Q: The target is a TniB family NTP-binding protein from Burkholderiales: MSNQTSPAKDAYAHLNERARGLAGKSDDSRIYAIREGAWLGYKDAKRIIGRMEELLAYPRITRMPNLLLVAPSFNGKTSILRRFVSEHLPVLDPAGEVTICPVIMVESPPKPDISDFYTRILDALMTPYKPTASVQEKYSQIKRLFRQMDVRMLIVDEIHHLIAGSLNRQQEFRNALKNLGNETMVCIVAAGIEDAYNAFNTDPQMSSRFTPEELR

The starting minibinder is: SPFKVLIILLMLWLAGKITVKQMANRLKKYIKEAKLSKKEKKFVKKVLKKLQKEGIKGAVRELKKNKDFMKFKKHIAKKNIIYRDLLEEIEAVN

In silico complex, binder last:
């Protein structure tokens, strides 16, 4: 018991020490701290992070490997994802251009809506877009930005939201996700509850591309 | 955009990847190397000066005075789950 919890505590020791060093009477300590907000099992967290590191390092090919992370609600999956992203933050050149943004993370639209999905990706890149831009214009912009910023991985949280739409809309969204991964050569990490697994498993092209991993 | 650069630098600092001194040095280089408008350069210089004099809290107070930055921040906080917590903490600074 105690040995298993000690490694996770040690993995976050530098953030806790920085927070303690900033602790004081001023509001500055609130800005300085990143807090661990959720309990995580060391074994599951290490395994998932290791799998994501392997995906991040994978050579660019048209059919990139992908991960489907299946977890019950309130189990800490988002904390694992945020931890991973915090270790792979953007690189700026001296002129202020992002030369490497290895990982971006978005939350799925509440329904399978491709235009909303693309908007969320552009917002994650902090890129302005025209409110009236077509789906095709947004997609073209995403392709250019992923290339320019050397994006390697797209994390899509709450992927089970896609089941809120019609079966045709769900299929269109999954096809858009597949095409995005193929054309930009990024790994996709989709995360959601058991319903997400069922939705992906009914499409052989998606089930063959996404390796499921359970987080308990 | 100086807003995007400043948000990324603040996140790097919060994640422990850079120090306040390193952030200040990066802002000095940014002012020199980037193609900034006169207005943008003046703004970044003010943020840098407050960062050097008063640390992160000073820099954040200067950012909060800029209405365009606060509008940008509010939009990003609604849509970007990675930066959301940072940007909400910025809102809370007195």
């Amino acid at each position: 018991m105690s040995n298993q919890t000690s490694p996770a505590k040690d993995a976050y020791a530098h953030l806790n020490e920085r927070a303690r060093g900033l602790a004081g009477k001023s509001d500055d300590s609130r800005i300085y701290a990143i807090r661990e907000g959720a309990w995580l099992g060391y074994k599951d967290a290490k395994r998932i992070i290791g799998r994501m590191e392997e995906l991040l390092a994978y050579p660019r090919i048209t059919r990139m490997p992908n991960l489907l992370l299946v977890a019950p609600s309130f189990n800490g999956k988002t904390s694992i994802l945020r931890r991973f992203v915090s270790e792979h933050l953007p690189v700026l050149d001296p002129a202020g251009e992002v030369t490497i943004c290895p990982v971006i993370m978005v939350e799925s639209p509440p329904k399978p809506d491709i235009s909303d999905f693309y908007t969320r990706i552009l917002d994650a890149l902090m890129t302005p877009y025209k409110p009236t831009a077509s789906v095709q214009e947004k997609y073209s912009q995403i392709k250019r930005l992923f290339r320019q910023m050397d994006v390697r991985m797209l994390i899509v949280d709450e992927i089970h939201h896609l089941i809120a739409g019609s079966l045709n809309r769900q299929q269109e969204f999954r096809n858009a996700l597949k095409n995005l991964g193929n054309e930009t050569m990024v790994c996709i990490v989709a995360a959601g509850i058991e319903d997400a697994y069922n939705a992906f498993n009914t499409d052989p092209q998606m089930s063959s591309r996404f390796t499921p991993e359970e987080l308990r | 955009s100086p807003f995007k650069v400043l948000i990324i630098l603040l996140m790097l600092w919060l994640a422990g990847k850079i120090t306040v001194k390193q952030m200040a040095n990066r802002l000095k280089k940014y002012i020199k190397e980037a193609k900034l408008s006169k207005k943008e350069k003046k703004f970044v210089k003010k943020v840098l000066k407050k960062l050097q004099k008063e640390g992160i809290k000073g820099a954040v107070r200067e950012l909060k005075k800029n209405k365009d930055f606060m509008k940008f921040k509010k939009h990003i906080a609604k849509k970007n789950i990675i930066y959301r917590d940072l940007l909400e903490e910025i809102e809370a600074v007195n």

A: All structures and binding effects here are predictions, so experiments might show something different.

Q: Binder Ile18 grazes target Arg18, and Ile82 rests against target Arg82, Val85 and Met105. How does I18W/I82M affect the thermodynamic favourability of binding?

A: It is predicted to go down. Trp18 finds no steady partner, Met82 trades target Arg82 for Ile104 and Ala124, and the binder shifts. Its Ile7 and Phe72 leave target Met126, which may explain the cost. The starting design remains the parent, on which changes are made.

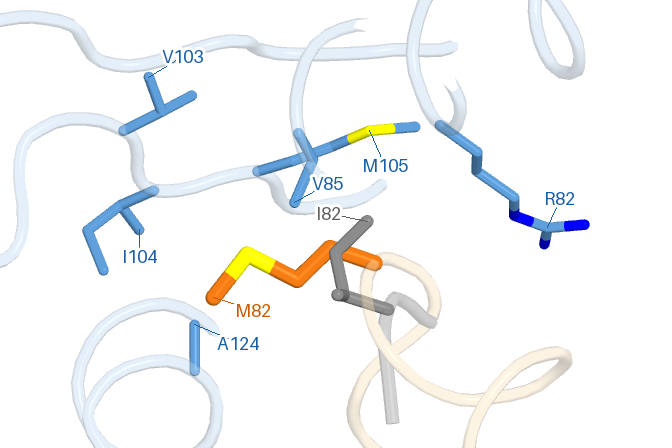
I82M, with the old side chain gray, the new one orange, and target residues including Arg82, Val85 and Met105 blue. Throughout, dashed lines are the polar contacts of just the one model drawn; the discussion ignores those that don't recur across predictions.

Q: Binder Arg61 has no steady target contact, while Ile76 touches target Met126. Could R61K/I76V weaken the interaction?

A: Yes, it likely weakens it greatly. Lys61 stays free and Val76 still reaches Met126, but the pose moves and binder Met11 loses target Leu89. These contacts hardly explain so large a drop.

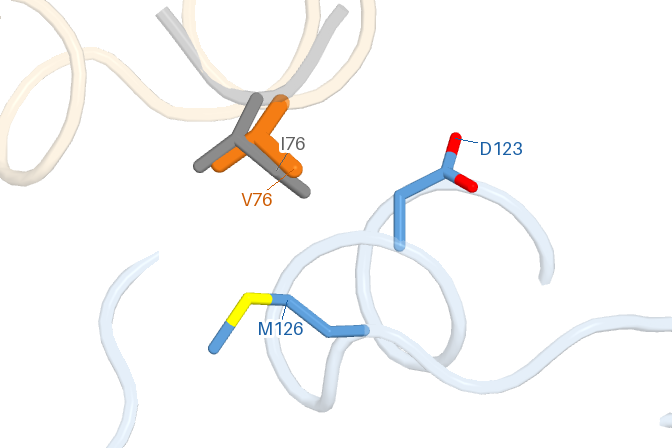
I76V beside target Asp123 and Met126.

Q: Binder Phe72 touches target Met126, and Arg84 sits near the similarly charged target Arg82. Does the F72V/R84Y variant lose affinity?

A: Yes, much predicted affinity is lost. In a shifted pose, Tyr84 only brushes Arg82 and Val72 misses Met126. Lost hydrophobic packing may outweigh any relief from repulsion.

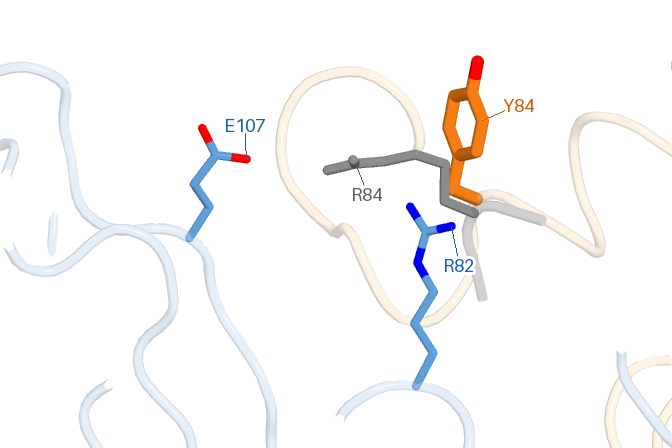
R84Y beside target Arg82 and Glu107.

Q: Binder Ala34 touches target Ala95, and Ile76 touches target Met126. Does A34Y/I76Y make the binder stickier?

A: No, far less sticky in the prediction. No reliable bound arrangement emerges, so new contacts are unknown. Either tyrosine could be too bulky for its site.

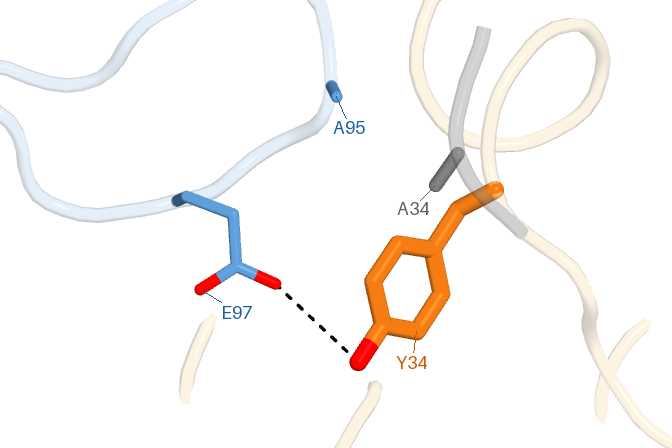
A34Y beside target Ala95 and Glu97.

Q: In the binder's last helix, Glu88 has no steady partner and Glu89 touches target Ile31. What's the binding verdict on E88K/E89Q?

A: Favourable: stronger predicted binding, and this variant becomes the parent. Neither new residue contacts the target steadily, but the binder settles differently. Reducing negative charge may favour that pose, though neither change can be credited alone.

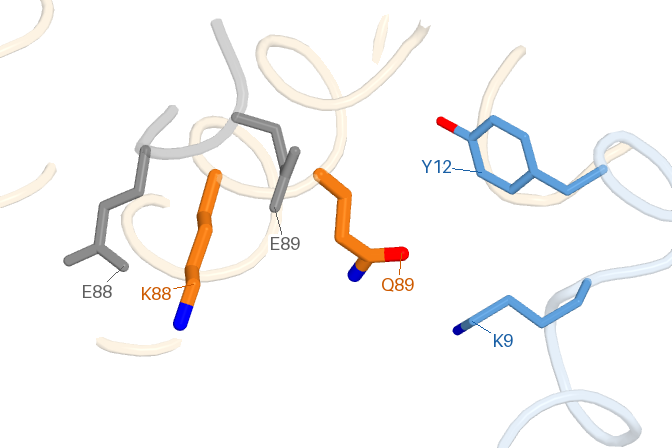
E88K/E89Q near target Lys9 and Tyr12, with the old binder laid onto the new pose.

Q: Binder His75 hydrogen-bonds to target Asp123, and Asn80 to the target's Met105 backbone. How does H75D/N80M affect the favourability of binding?

A: It is predicted to fall sharply. Met80 touches target Ala124 and Met126, but both hydrogen bonds vanish, and binder Ile7 and Phe72 slip off Met126. Asp75 makes no steady contact, perhaps repelled by Asp123.

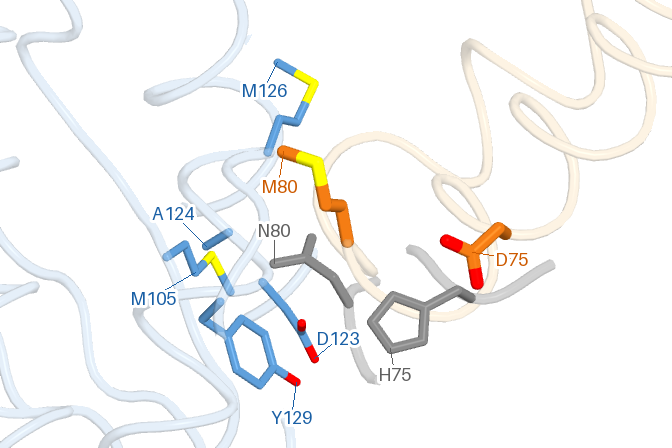
H75D/N80M among target Met105, Asp123, Ala124 and Met126.

Q: Binder Tyr30 lies against target Ala95 and Gly96. Binder Tyr83 touches target Ala124 and Met126, hydrogen-bonding to the Ala124 backbone. Could Y30F/Y83W weaken the interaction?

A: Yes, it likely does. Phe30 keeps both contacts. Trp83 keeps the bond and Met126 but stops packing against Ala124, while binder Ile8 loses target Pro90. The larger ring may fit less neatly.

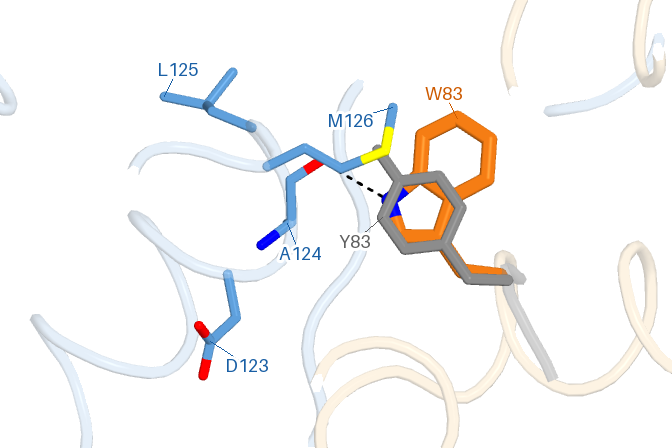
Y83W beside target Ala124 and Met126.

Q: Binder Ile7 touches target Met126, and Glu33 meets the target loop at Pro94 and Ala95. Does the I7F/E33N variant lose affinity?

A: Yes, predicted affinity is lost. Both replacements keep those partners, although binder Ile82 leaves target Val85. The contacts offer no clear cause.

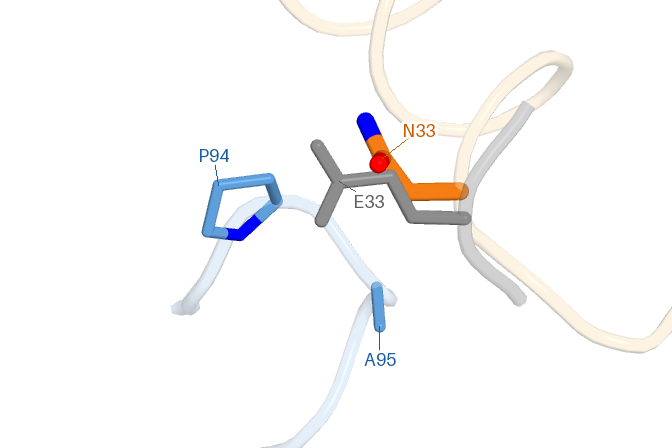
E33N beside target Pro94 and Ala95.

Q: Binder Ile81 leans on target Arg82, while Tyr83 holds target Ala124 and Met126. Does I81F/Y83R make the binder stickier?

A: No, it is expected to be far less sticky, with no dependable pose. Replacing a packed aromatic ring with a charge is a plausible cause, but the bulk of Phe81 could contribute.

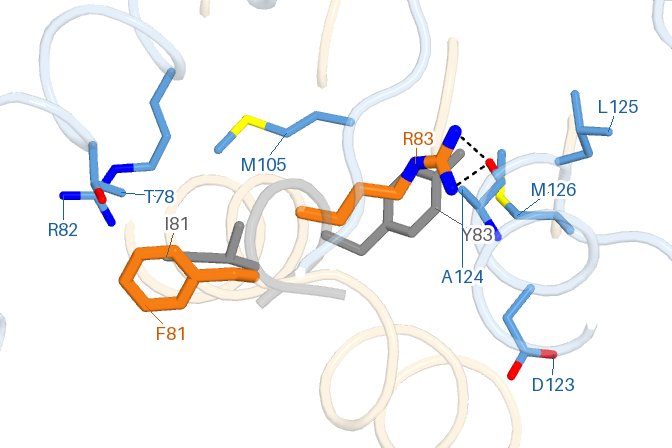
I81F/Y83R among target Arg82, Met105, Ala124 and Met126.

Q: Binder Lys79 forms a salt bridge with target Asp116 and lies against target Arg120, while Tyr83 bonds to the target's Ala124 backbone. What's the verdict on K79Y/Y83F?

A: Unfavourable: much weaker predicted binding. Tyr79 touches target Arg120 and Asp123 but cannot form the bridge. Phe83, lacking a hydroxyl, keeps only target Met126, and binder Asn80 loses its bond too. The missing polar links probably add up.

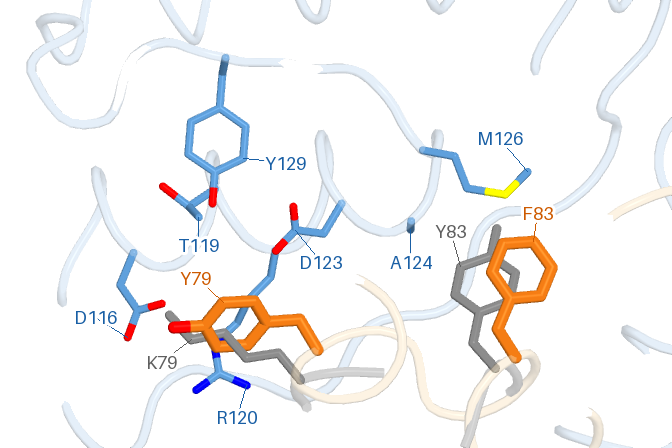
K79Y/Y83F among target Asp116, Arg120, Ala124 and Met126.

Q: Binder Lys4 touches target Met126 and bonds to the neighbouring Leu125 backbone, while binder Ile90 has no steady partner. How does K4M/I90Y affect the favourability of binding?

A: It drops steeply in the prediction. Met4 keeps Met126 without the bond, and Tyr90 stays free. The binder shifts, losing its Ile8 contact with target Pro90 and its Phe72 contact with Met126, so wider loosening may be responsible.

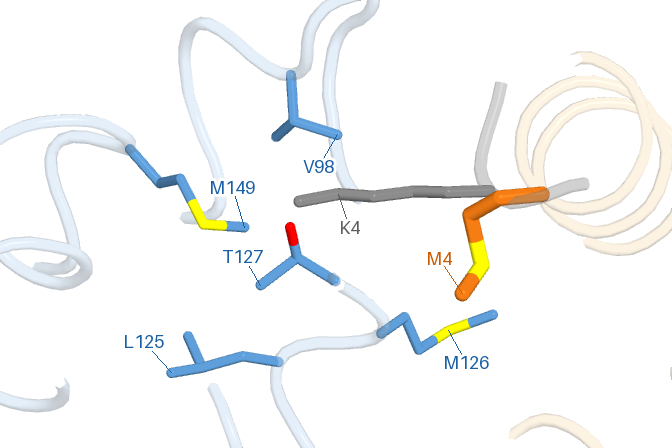
K4M beside target Leu125 and Met126.

Q: Binder Ala15 skims target Ala8, Ser86 and Leu89, and Ile81 rests on target Arg82. Could A15V/I81M weaken the interaction?

A: Yes, it likely weakens it greatly. Val15 packs against Ser86 and Leu89, but Met81 only grazes target Thr78, Arg82 and Glu107. Branched isoleucine may sit more firmly there than flexible methionine.

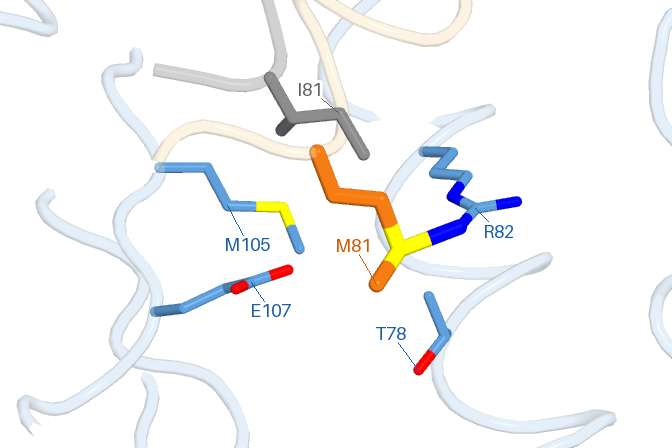
I81M beside target Thr78, Arg82 and Glu107.

Q: Binder Phe3 and Lys73 make no steady target contact. Does the F3H/K73L variant lose affinity?

A: No, it gains predicted affinity and becomes the parent. His3 and Leu73 also stay off the target. Binder Ile76 gains target Asp123, while His75 stops packing there and Lys4 loses its backbone bond. The benefit may be indirect, through how the helices settle.

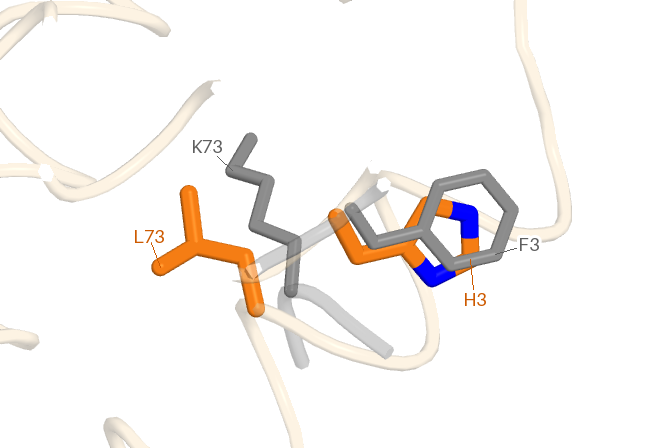
F3H/K73L, with no target residue close enough to draw.

Q: Binder Ile7 and Ile8 both touch target Met126, and Ile8 also meets target Pro90 and Leu92. Does I7F/I8L make the binder stickier?

A: No, far less sticky in the prediction. Those contacts persist, but binder Val5 loses Leu92, Ile76 loses target Asp123, and Ile81 loses its backbone bond to target Glu107. Altered shapes in the first helix may disturb the fit elsewhere.

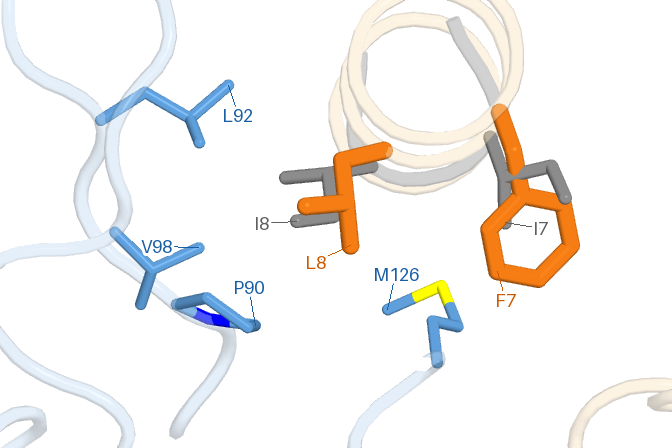
I7F/I8L beside target Pro90, Leu92 and Met126.

Q: Binder Ile7 and Ile76 share target Met126, with Ile76 also touching target Asp123. What's the verdict on I7R/I76A?

A: Unfavourable: much weaker predicted binding, without a trustworthy pose. Adding charge and removing bulk probably disrupts the hydrophobic cluster around Met126.

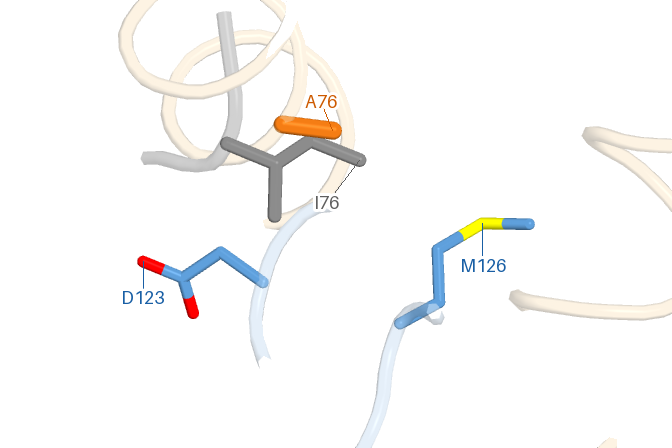
I76A near target Asp123 and Met126, with the variant laid onto the earlier design's pose.

Q: Binder Asp85 forms a salt bridge with target Arg82, and Gln89 has no steady partner. How does D85L/Q89L affect the favourability of binding?

A: It is predicted to be essentially unaffected, so the parent stays. Binder Leu85 touches target Ile31, Tyr32 and Arg82, and binder Leu89 touches target Ala19, Leu22, Ser29 and Tyr32. This may merely offset losing the bridge and some packing by binder Ile81 and Ile82.

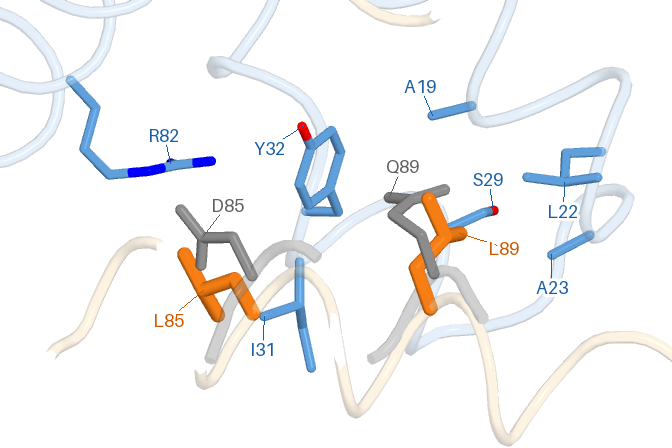
D85L/Q89L near target Leu22, Ile31, Tyr32 and Arg82, with the old binder laid onto the new pose.

Q: Which design comes out best overall?

A: The one carrying F3H/K73L/E88K/E89Q, predicted to bind far better than the start: SPHKVLIILLMLWLAGKITVKQMANRLKKYIKEAKLSKKEKKFVKKVLKKLQKEGIKGAVRELKKNKDFMKFLKHIAKKNIIYRDLLKQIEAVN

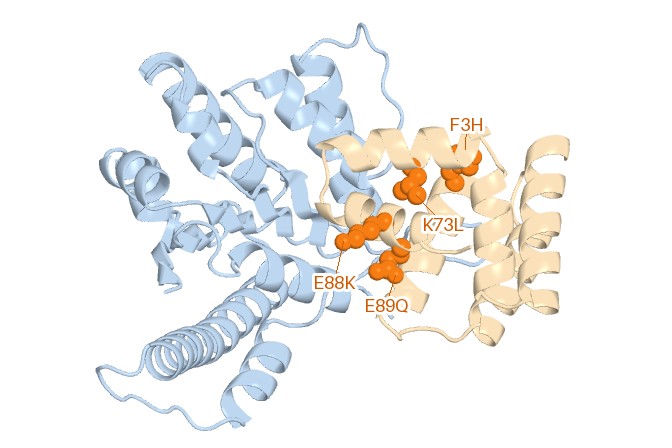
The final complex, with the target pale blue, the binder pale orange and the changed side chains as orange spheres.

Q: What does this target want from a binder?

A: The predictions favour a hydrophobic cluster of binder Ile7, Ile8, Phe72, Ile76 and Tyr83 around target Met126. They also favour nonpolar first-helix residues against target Leu89, Pro90 and Leu92, and isoleucines at binder positions 81 and 82 against target Arg82.

Polar links complete the modelled interface. Binder Asn80 and Tyr83 hydrogen-bond to the target backbone, while binder Lys17, Lys79, Arg84 and Asp85 pair with target Glu87, Asp116, Glu107 and Arg82, respectively. The last pair appears replaceable by hydrophobic packing.

Because changes come in pairs, individual effects remain uncertain. Still, the predictions argue against shrinking, enlarging or charging the Met126 cluster, even by conservative swaps. The predicted gains come from positions at or beyond the edge of the interface, with the core residues left intact.